Biochemist: The target is a KTSC domain-containing protein from Bacillus, and the starting binder is a nanobody.

Target: MAHRCSHPYRIYSRKVEWNVQKVIETEYHLHLYDDRVVAEDREFRLADIYDVSYREQSSFGFLYLHTNHGLYPYKVYISPEDFIRQYRIAAGKAY

Starting binder: EVQLVESGGGLVQPGGSLRLSCAASGRTDDLHVMAWFRQAPGQEREFVAGILVQIGYILYADSVRGRFTNSRDNSKNTLYLQMNSLRAEDTAVYYCAASLNFDFDRYRRPSEWLYWGQGTLVTVSS

Predicted complex (target, then binder):
Amino acid sequence: MAHRCSHPYRIYSRKVEWNVQKVIETEYHLHLYDDRVVAEDREFRLADIYDVSYREQSSFGFLYLHTNHGLYPYKVYISPEDFIRQYRIAAGKAY
Amino acid sequence: EVQLVESGGGLVQPGGSLRLSCAASGRTDDLHVMAWFRQAPGQEREFVAGILVQIGYILYADSVRGRFTNSRDNSKNTLYLQMNSLRAEDTAVYYCAASLNFDFDRYRRPSEWLYWGQGTLVTVSS
Repeated sequence: MAHRCSHPYRIYSRKVEWNVQKVIETEYHLHLYDDRVVAEDREFRLADIYDVSYREQSSFGFLYLHTNHGLYPYKVYISPEDFIRQYRIAAGKAY
Repeated sequence: EVQLVESGGGLVQPGGSLRLSCAASGRTDDLHVMAWFRQAPGQEREFVAGILVQIGYILYADSVRGRFTNSRDNSKNTLYLQMNSLRAEDTAVYYCAASLNFDFDRYRRPSEWLYWGQGTLVTVSS
């Protein structure tokens, strides 16, 4: 069960607290393995990912998994530079 | 919170055109995605078109591709849907939706969307 690295991301959902609906953030992690990236509720084989990129905003950014099936963005508050570097090593991509 | 207000619905003949607008207000800086859904009588809400607001990535339902154009004016936080070559089956209440998340596998599900407008009626009839 050892993974190469991980990176936190946030998902918004609705929750009822004190009889009031509100939007909350929950933290999950992307886990990079030698052959896959694992999110909370799905996996991506490295063979199906053709790139991983990052778009920075002022206080957060979006990490994009570019896959044969579509584009999967993950909201991140910490720069995923190390995660992207490790992905490129694992996938045998440009350095 | 985010408020969405649609406008531009109306009666139009088959083959005609109509442009819908959705103005977003409130805490809009964190919006990730905006979309149009529609609901015909007796049917579930159906995804029509969406846009990832930060990068301009656009999605269309197959039934409207080539006829509808989704676009956004970032300076006004306004989403537009240009509908051309309208058909009777396009008759529906059109809803603007927005979210702080985007999920490529699930975005067609209404439950994935955090904010909704009240809708605008489009009737395509002679």

How does the nanobody sit on it?

Structural biologist: Every structure and binding effect here is inferred by computation, not observed. Numbering runs sequentially along each chain, with no antibody scheme.

The nanobody lies mostly against strands. In CDR1, H32 rests on target F62 and P73. In CDR2, Q54 meets target R55, Q57 and F62, while I55 and Y57 touch target Y64 and L71, respectively. CDR3 places L100 and N101 against target Y12, F102 on target P73, and F104 against target H69, G70 and Y72. Binder D103 and D105 form salt bridges with target R42, and binder R106 with target D41.

Biochemist: Each round modifies the best design so far, which we'll call the template. Assume the replacements L100M and D105Y go into the starting binder. Is binding predicted to drop?

Structural biologist: Yes, it's predicted to drop sharply. L100 leans on target Y12, while D105 pairs with target R42 and hydrogen-bonds to target Y72. Tyrosine removes that negative charge, but the variant can't be placed reliably, and neither replacement can be singled out. The template stays.

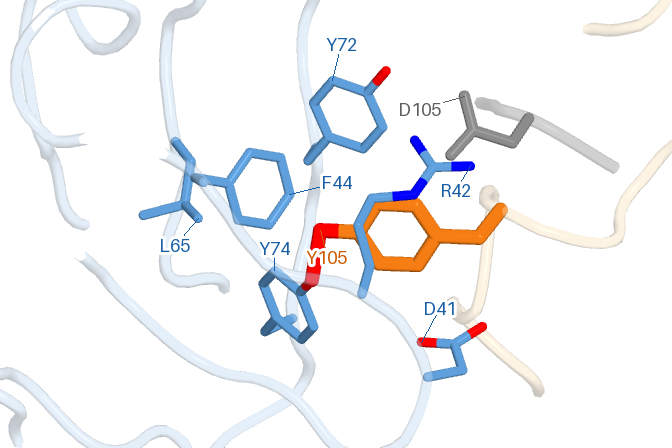
D105Y near target D41, R42 and Y72, with the old side chain gray, the new one orange and target residues blue. Each close-up shows one of several predicted models, with close polar atoms joined by dashes; the text goes by what most predictions agree on, which may be fewer bonds.

Biochemist: Weaker or stronger: the binder with I55V?

Structural biologist: Predicted weaker. Valine still touches target Y64 but has one less carbon, so it may fill the space beside the ring less completely.

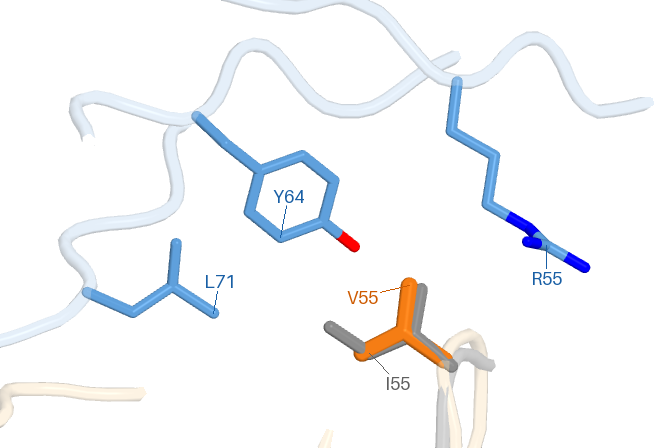
I55V with target R55, Y64 and L71.

Biochemist: How does Q54F change binding?

Structural biologist: It boosts predicted binding. Glutamine makes a backbone hydrogen bond with target R55 and a hydrogen bond to target Q57, and touches target F62. Phenylalanine gives up those bonds here and lies against target Q57, F60 and F62. Binder L114 also gains contact with target S13. A nonpolar ring probably suits this aromatic patch better than an amide. Q54F joins the template.

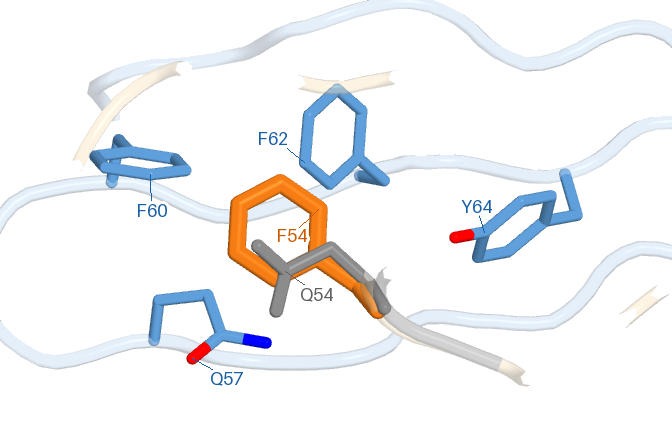
Q54F with target Q57, F60, F62 and Y64.

Biochemist: Imagine that template with only F54R and F104Y changed. How would its affinity compare?

Structural biologist: Much lower, by prediction. R54 touches target F62 and makes the backbone hydrogen bond with target R55, but loses target Q57 and F60. Y104 keeps phenylalanine's contacts with target H69, G70 and Y72. Lost aromatic packing at 54 is a plausible cause, though the added hydroxyl at 104 could also matter.

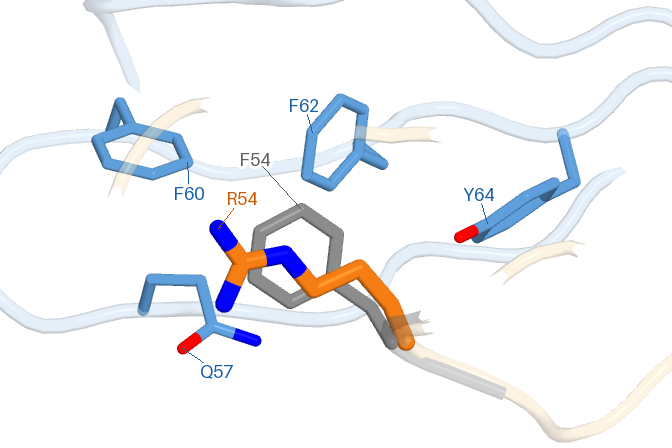
F54R with target Q57, F60, F62 and Y64.

Biochemist: Suppose F102W is introduced. Is binding expected to fall?

Structural biologist: Yes, a large fall is expected. Tryptophan keeps the contact with target P73 and even adds a hydrogen bond to the backbone of target L71, so the contacts don't explain it. The larger ring may be hard for CDR3 to accommodate.

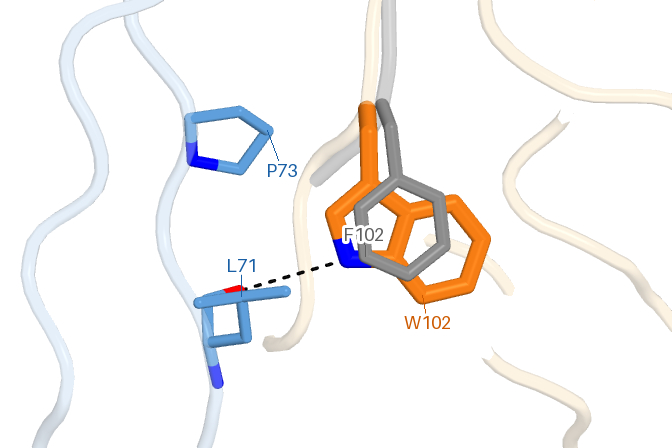
F102W with target L71 and P73.

Biochemist: Is the binder weaker or stronger with I55M?

Structural biologist: Weaker, as modelled, although methionine keeps target Y64 and also reaches target L71. Its flexible chain may fit less snugly than branched isoleucine.

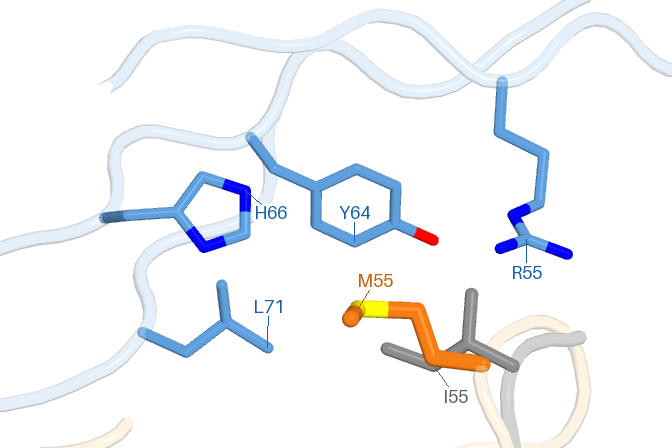
I55M with target R55, Y64, H66 and L71.

Biochemist: Briefly, what does N101D do to binding?

Structural biologist: It erodes predicted binding. Like asparagine, aspartate touches target Y12 and hydrogen-bonds to its backbone. Elsewhere, binder H32 and D105 gain hydrogen bonds to target Y64 and H69, respectively, and binder L114 shifts from target S13 to V23. None of that clearly explains the loss. Perhaps a charge is costly so close to the target's backbone.

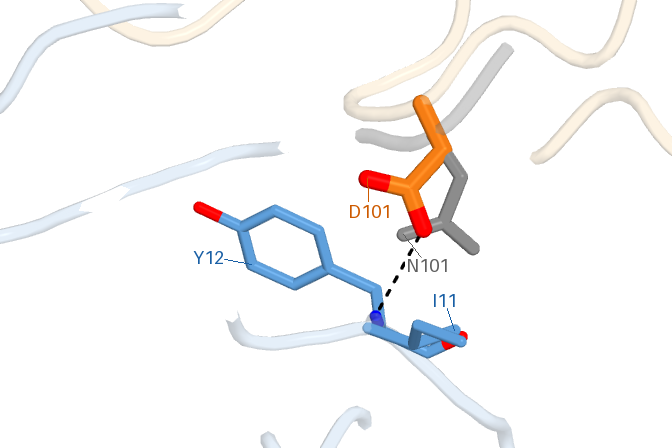
N101D with target I11 and Y12.

Biochemist: Picture a version differing from the template only by N101M. How does its affinity compare?

Structural biologist: Computed affinity is lower. Methionine lies against target I11 and Y12 but loses the hydrogen bond to the Y12 backbone, which may contribute. Binder L114 also lets go of target S13 and R14, while binder S111 bonds to target R14 and binder H32 to target Y64.

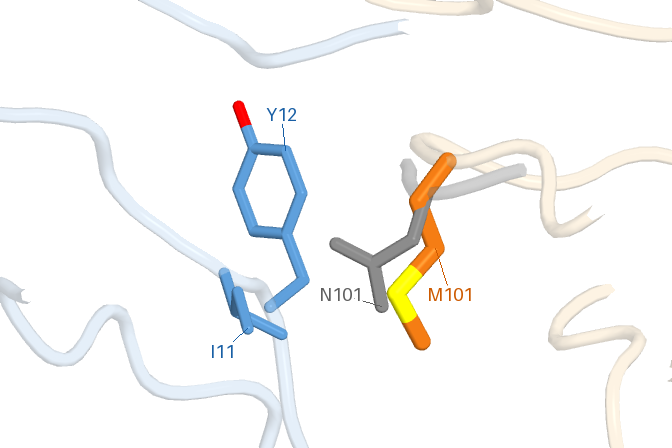
N101M with target I11 and Y12.

Biochemist: Assume a round combines N101S and F102Y. Does predicted binding drop?

Structural biologist: Yes, it's predicted to drop steeply. Serine only grazes target Y12, without the backbone bond, while Y102 stays on target P73. Binder D105 loses target Y72 and binder L114 loses target S13, though binder H32 and F54 gain contacts. CDR3 may be seated less well, but the two replacements can't be separated.

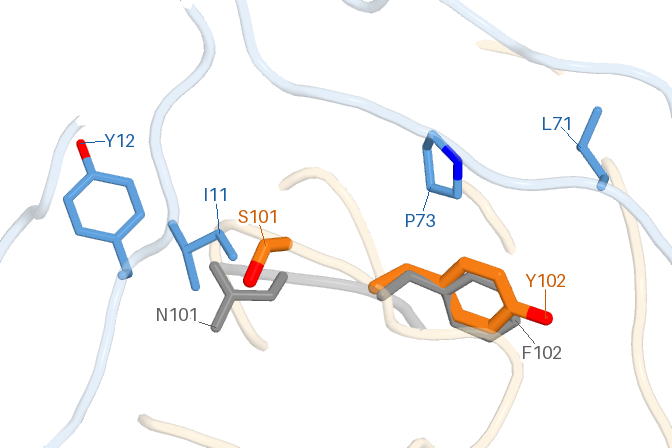
N101S and F102Y with target I11, Y12, L71 and P73.

Biochemist: Weaker or stronger with D105M?

Structural biologist: Far weaker, in the prediction. Aspartate's salt bridge to target R42 and hydrogen bond to target Y72 both disappear, and methionine scarcely reaches either residue. Binder H32 gains a bond to target Y64, but that apparently can't make up for a well-placed carboxylate.

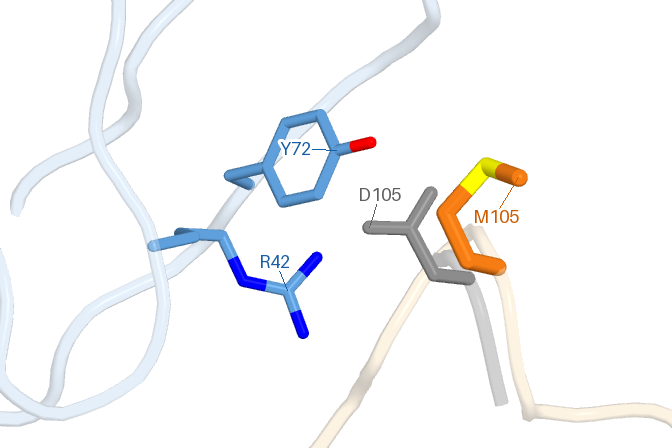
D105M with target R42 and Y72.

Biochemist: How, in short, does I55L change binding?

Structural biologist: It reduces modelled binding. Leucine has the same size as isoleucine and still touches target Y64, so the contacts show no cause. With valine and methionine also falling short, isoleucine's particular shape seems to matter.

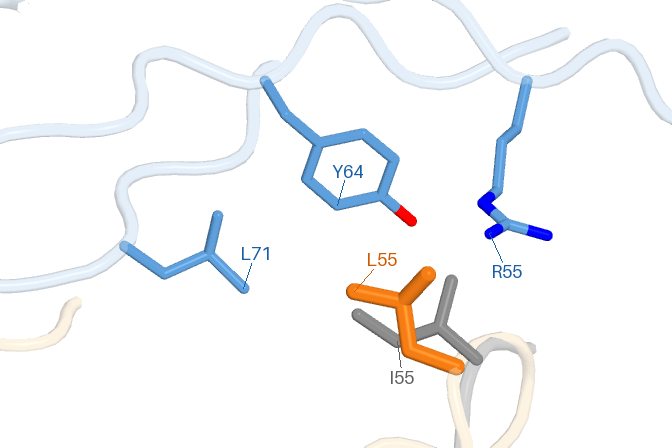
I55L with target R55, Y64 and L71.

Biochemist: Imagine the template with just D30E and G56N added. Where would its affinity stand?

Structural biologist: Higher, by prediction. In CDR1, D30 forms a salt bridge with target K75. The longer glutamate keeps it, hydrogen-bonds to target Y12 and touches target F60. Position 56 in CDR2 has no lasting target contact as either residue. Glutamate's reach is a plausible explanation, but this round doesn't isolate it. Both replacements join Q54F in the template.

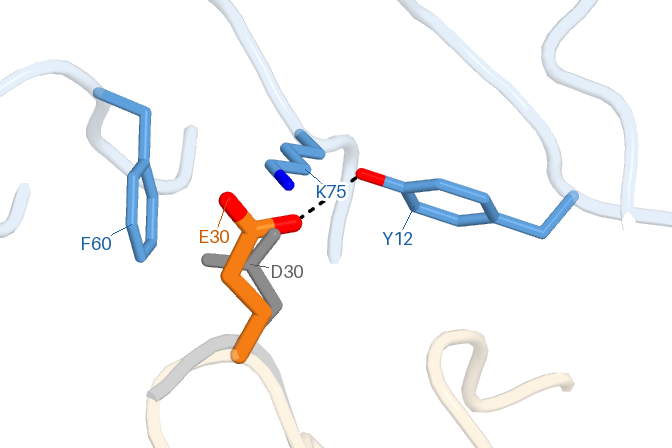
D30E with target Y12, F60 and K75.

Biochemist: If L52W goes in, is binding predicted to decline?

Structural biologist: Yes, the predicted decline is large. L52 in CDR2 only brushes target L71, and with tryptophan no dependable binding arrangement emerges. The bulky ring might disturb the neighbouring loops, but there are no reliable new contacts to judge from.

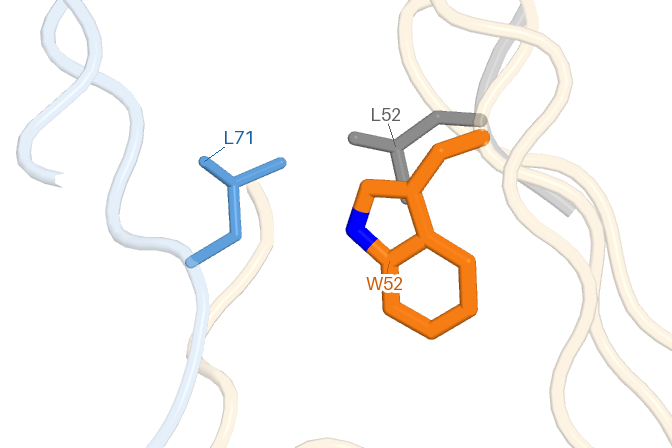
L52W with target L71.

Biochemist: Weaker or stronger: the binder carrying F104H?

Structural biologist: Neither, as predicted binding is about the same. Phenylalanine rests against target H69, G70 and Y72. Histidine hydrogen-bonds to the backbone of target H69 and touches target G70, L71 and Y72. Binder L114 gains packing with target R14, while binder I55 loses it with target R55. These exchanges may balance out. The template keeps F104.

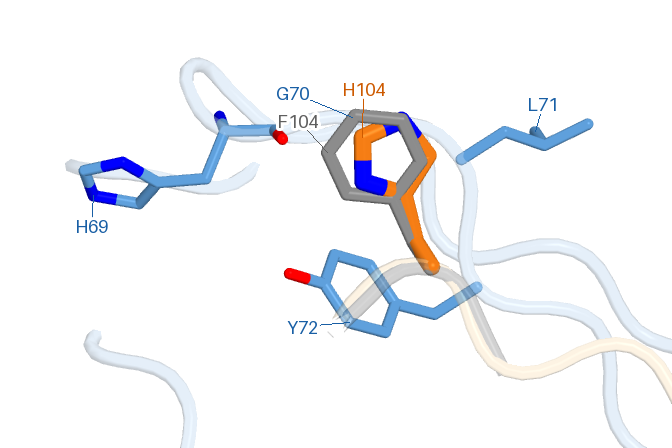
F104H with target H69, G70, L71 and Y72.

Biochemist: Sum up how H32L changes binding.

Structural biologist: It improves predicted binding. Leucine touches target F62 and P73 just as histidine does, and binder E30 loses its hydrogen bond to target Y12, so the contacts alone don't account for the gain. A fully nonpolar side chain probably suits those two hydrophobic partners better. H32L is carried forward.

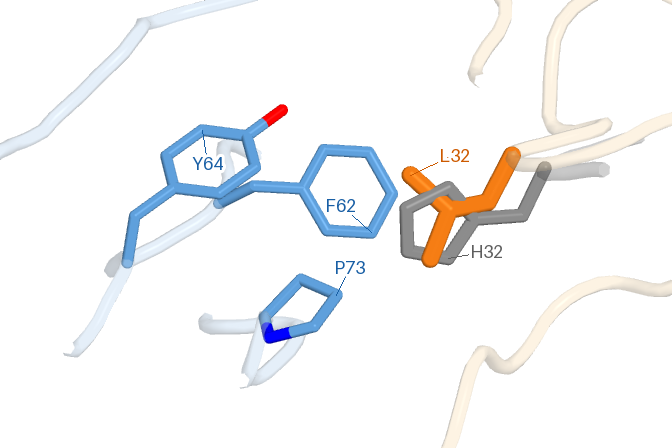
H32L with target F62, Y64 and P73.

Biochemist: Consider a binder that differs from this template only by L100V. How would its affinity compare?

Structural biologist: Expected affinity is much lower. Valine still meets target Y12, and binder Y115 gains contact with target R14, so no lost partner explains it. Being shorter and branched nearer the backbone, valine may cover the tyrosine less well or alter the loop.

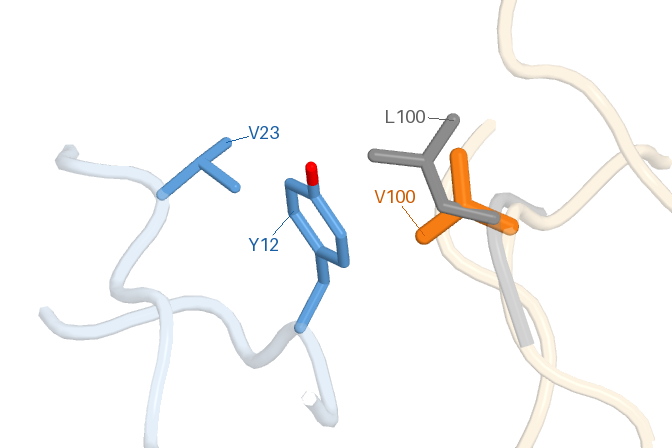
L100V with target Y12 and V23.

Biochemist: Assume N101T is introduced. Is binding predicted to drop?

Structural biologist: Yes, it's predicted to drop a long way. Threonine retains the template's contacts with target I11 and Y12 but not the hydrogen bond to the Y12 backbone. Binder E30 regains its bond to target Y12, binder W113 bonds to target R14, and binder L114 moves from target S13 to R14. The short hydroxyl side chain seems a poor substitute for the amide.

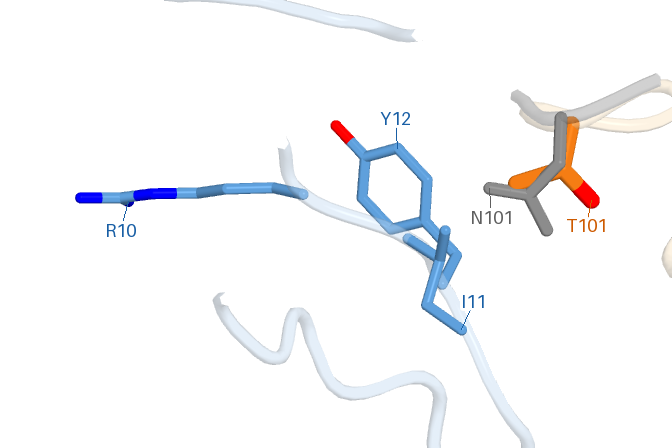
N101T with target R10, I11 and Y12.

Biochemist: Does S111Y make the binder weaker or stronger?

Structural biologist: Neither, with computed binding roughly level. This CDR3 position makes no persistent target contact as serine or tyrosine, which probably explains the indifference. The template keeps S111.

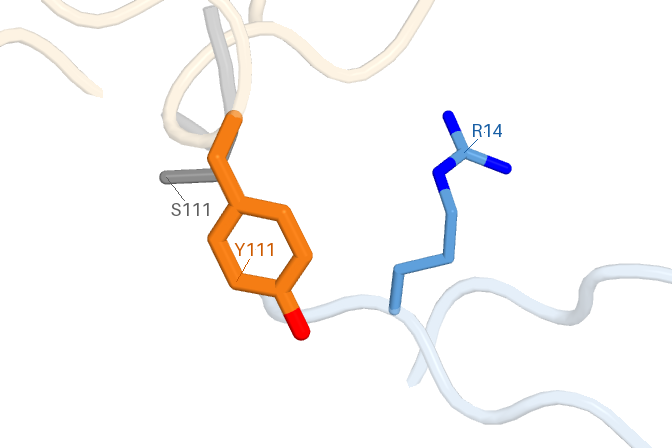
S111Y with target R14.

Biochemist: In brief, how does N101I affect binding?

Structural biologist: It greatly erodes predicted binding. Isoleucine touches target Y12 but loses the bond to its backbone and the contact with target I11. Binder Y57 also loses a hydrogen bond to the backbone of target L71, and binder L114 leaves target S13, though binder E30 bonds to target Y12 again. As with threonine, branching near the backbone may compound the loss of the amide.

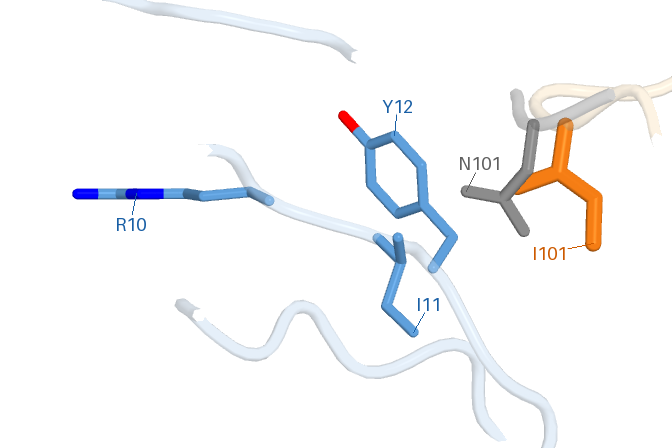
N101I with target R10, I11 and Y12.

Biochemist: Which design comes out best overall?

Structural biologist: The one carrying D30E, H32L, Q54F and G56N. It is predicted to bind far better than the starting design, and its interface is modelled with confidence.

Final binder: EVQLVESGGGLVQPGGSLRLSCAASGRTDELLVMAWFRQAPGQEREFVAGILVFINYILYADSVRGRFTNSRDNSKNTLYLQMNSLRAEDTAVYYCAASLNFDFDRYRRPSEWLYWGQGTLVTVSS

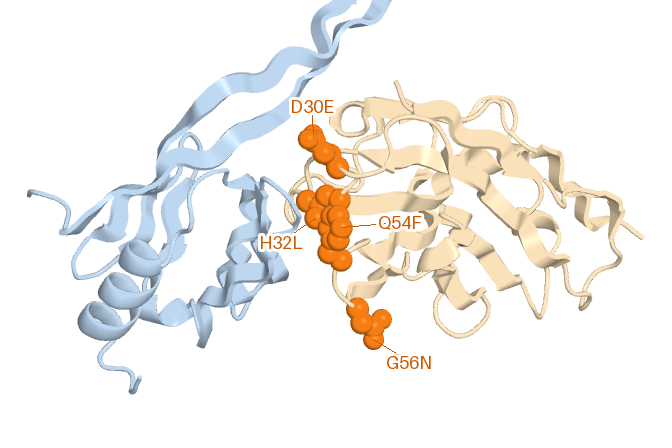
The whole final complex, with the target pale blue, the binder pale orange and side chains that differ from the start as orange spheres.

Biochemist: So what does this target want from a binder?

Structural biologist: The predictions favor nonpolar side chains against target F60, F62 and P73, namely phenylalanine at binder position 54 and leucine at 32. They favor isoleucine at 55 against target Y64. Glutamate at 30 pairs with target K75, although its benefit appears only together with G56N.

In CDR3, they favor leucine at 100 on target Y12, asparagine's neutral amide at 101 bonding to that residue's backbone, and phenylalanine at 102 on target P73. Aspartate at 105 is preferred against target R42 and Y72. The salt bridges from binder D103 and R106 persist, but no round tests them. There is some latitude for histidine at 104 and tyrosine at 111.

The predictions argue against tryptophan at 52 or 102, shortening L100, reshaping I55, replacing N101 or removing the charge at 105. They also show that an extra contact need not help, since on this surface the shape and polarity of each side chain seem to count for more.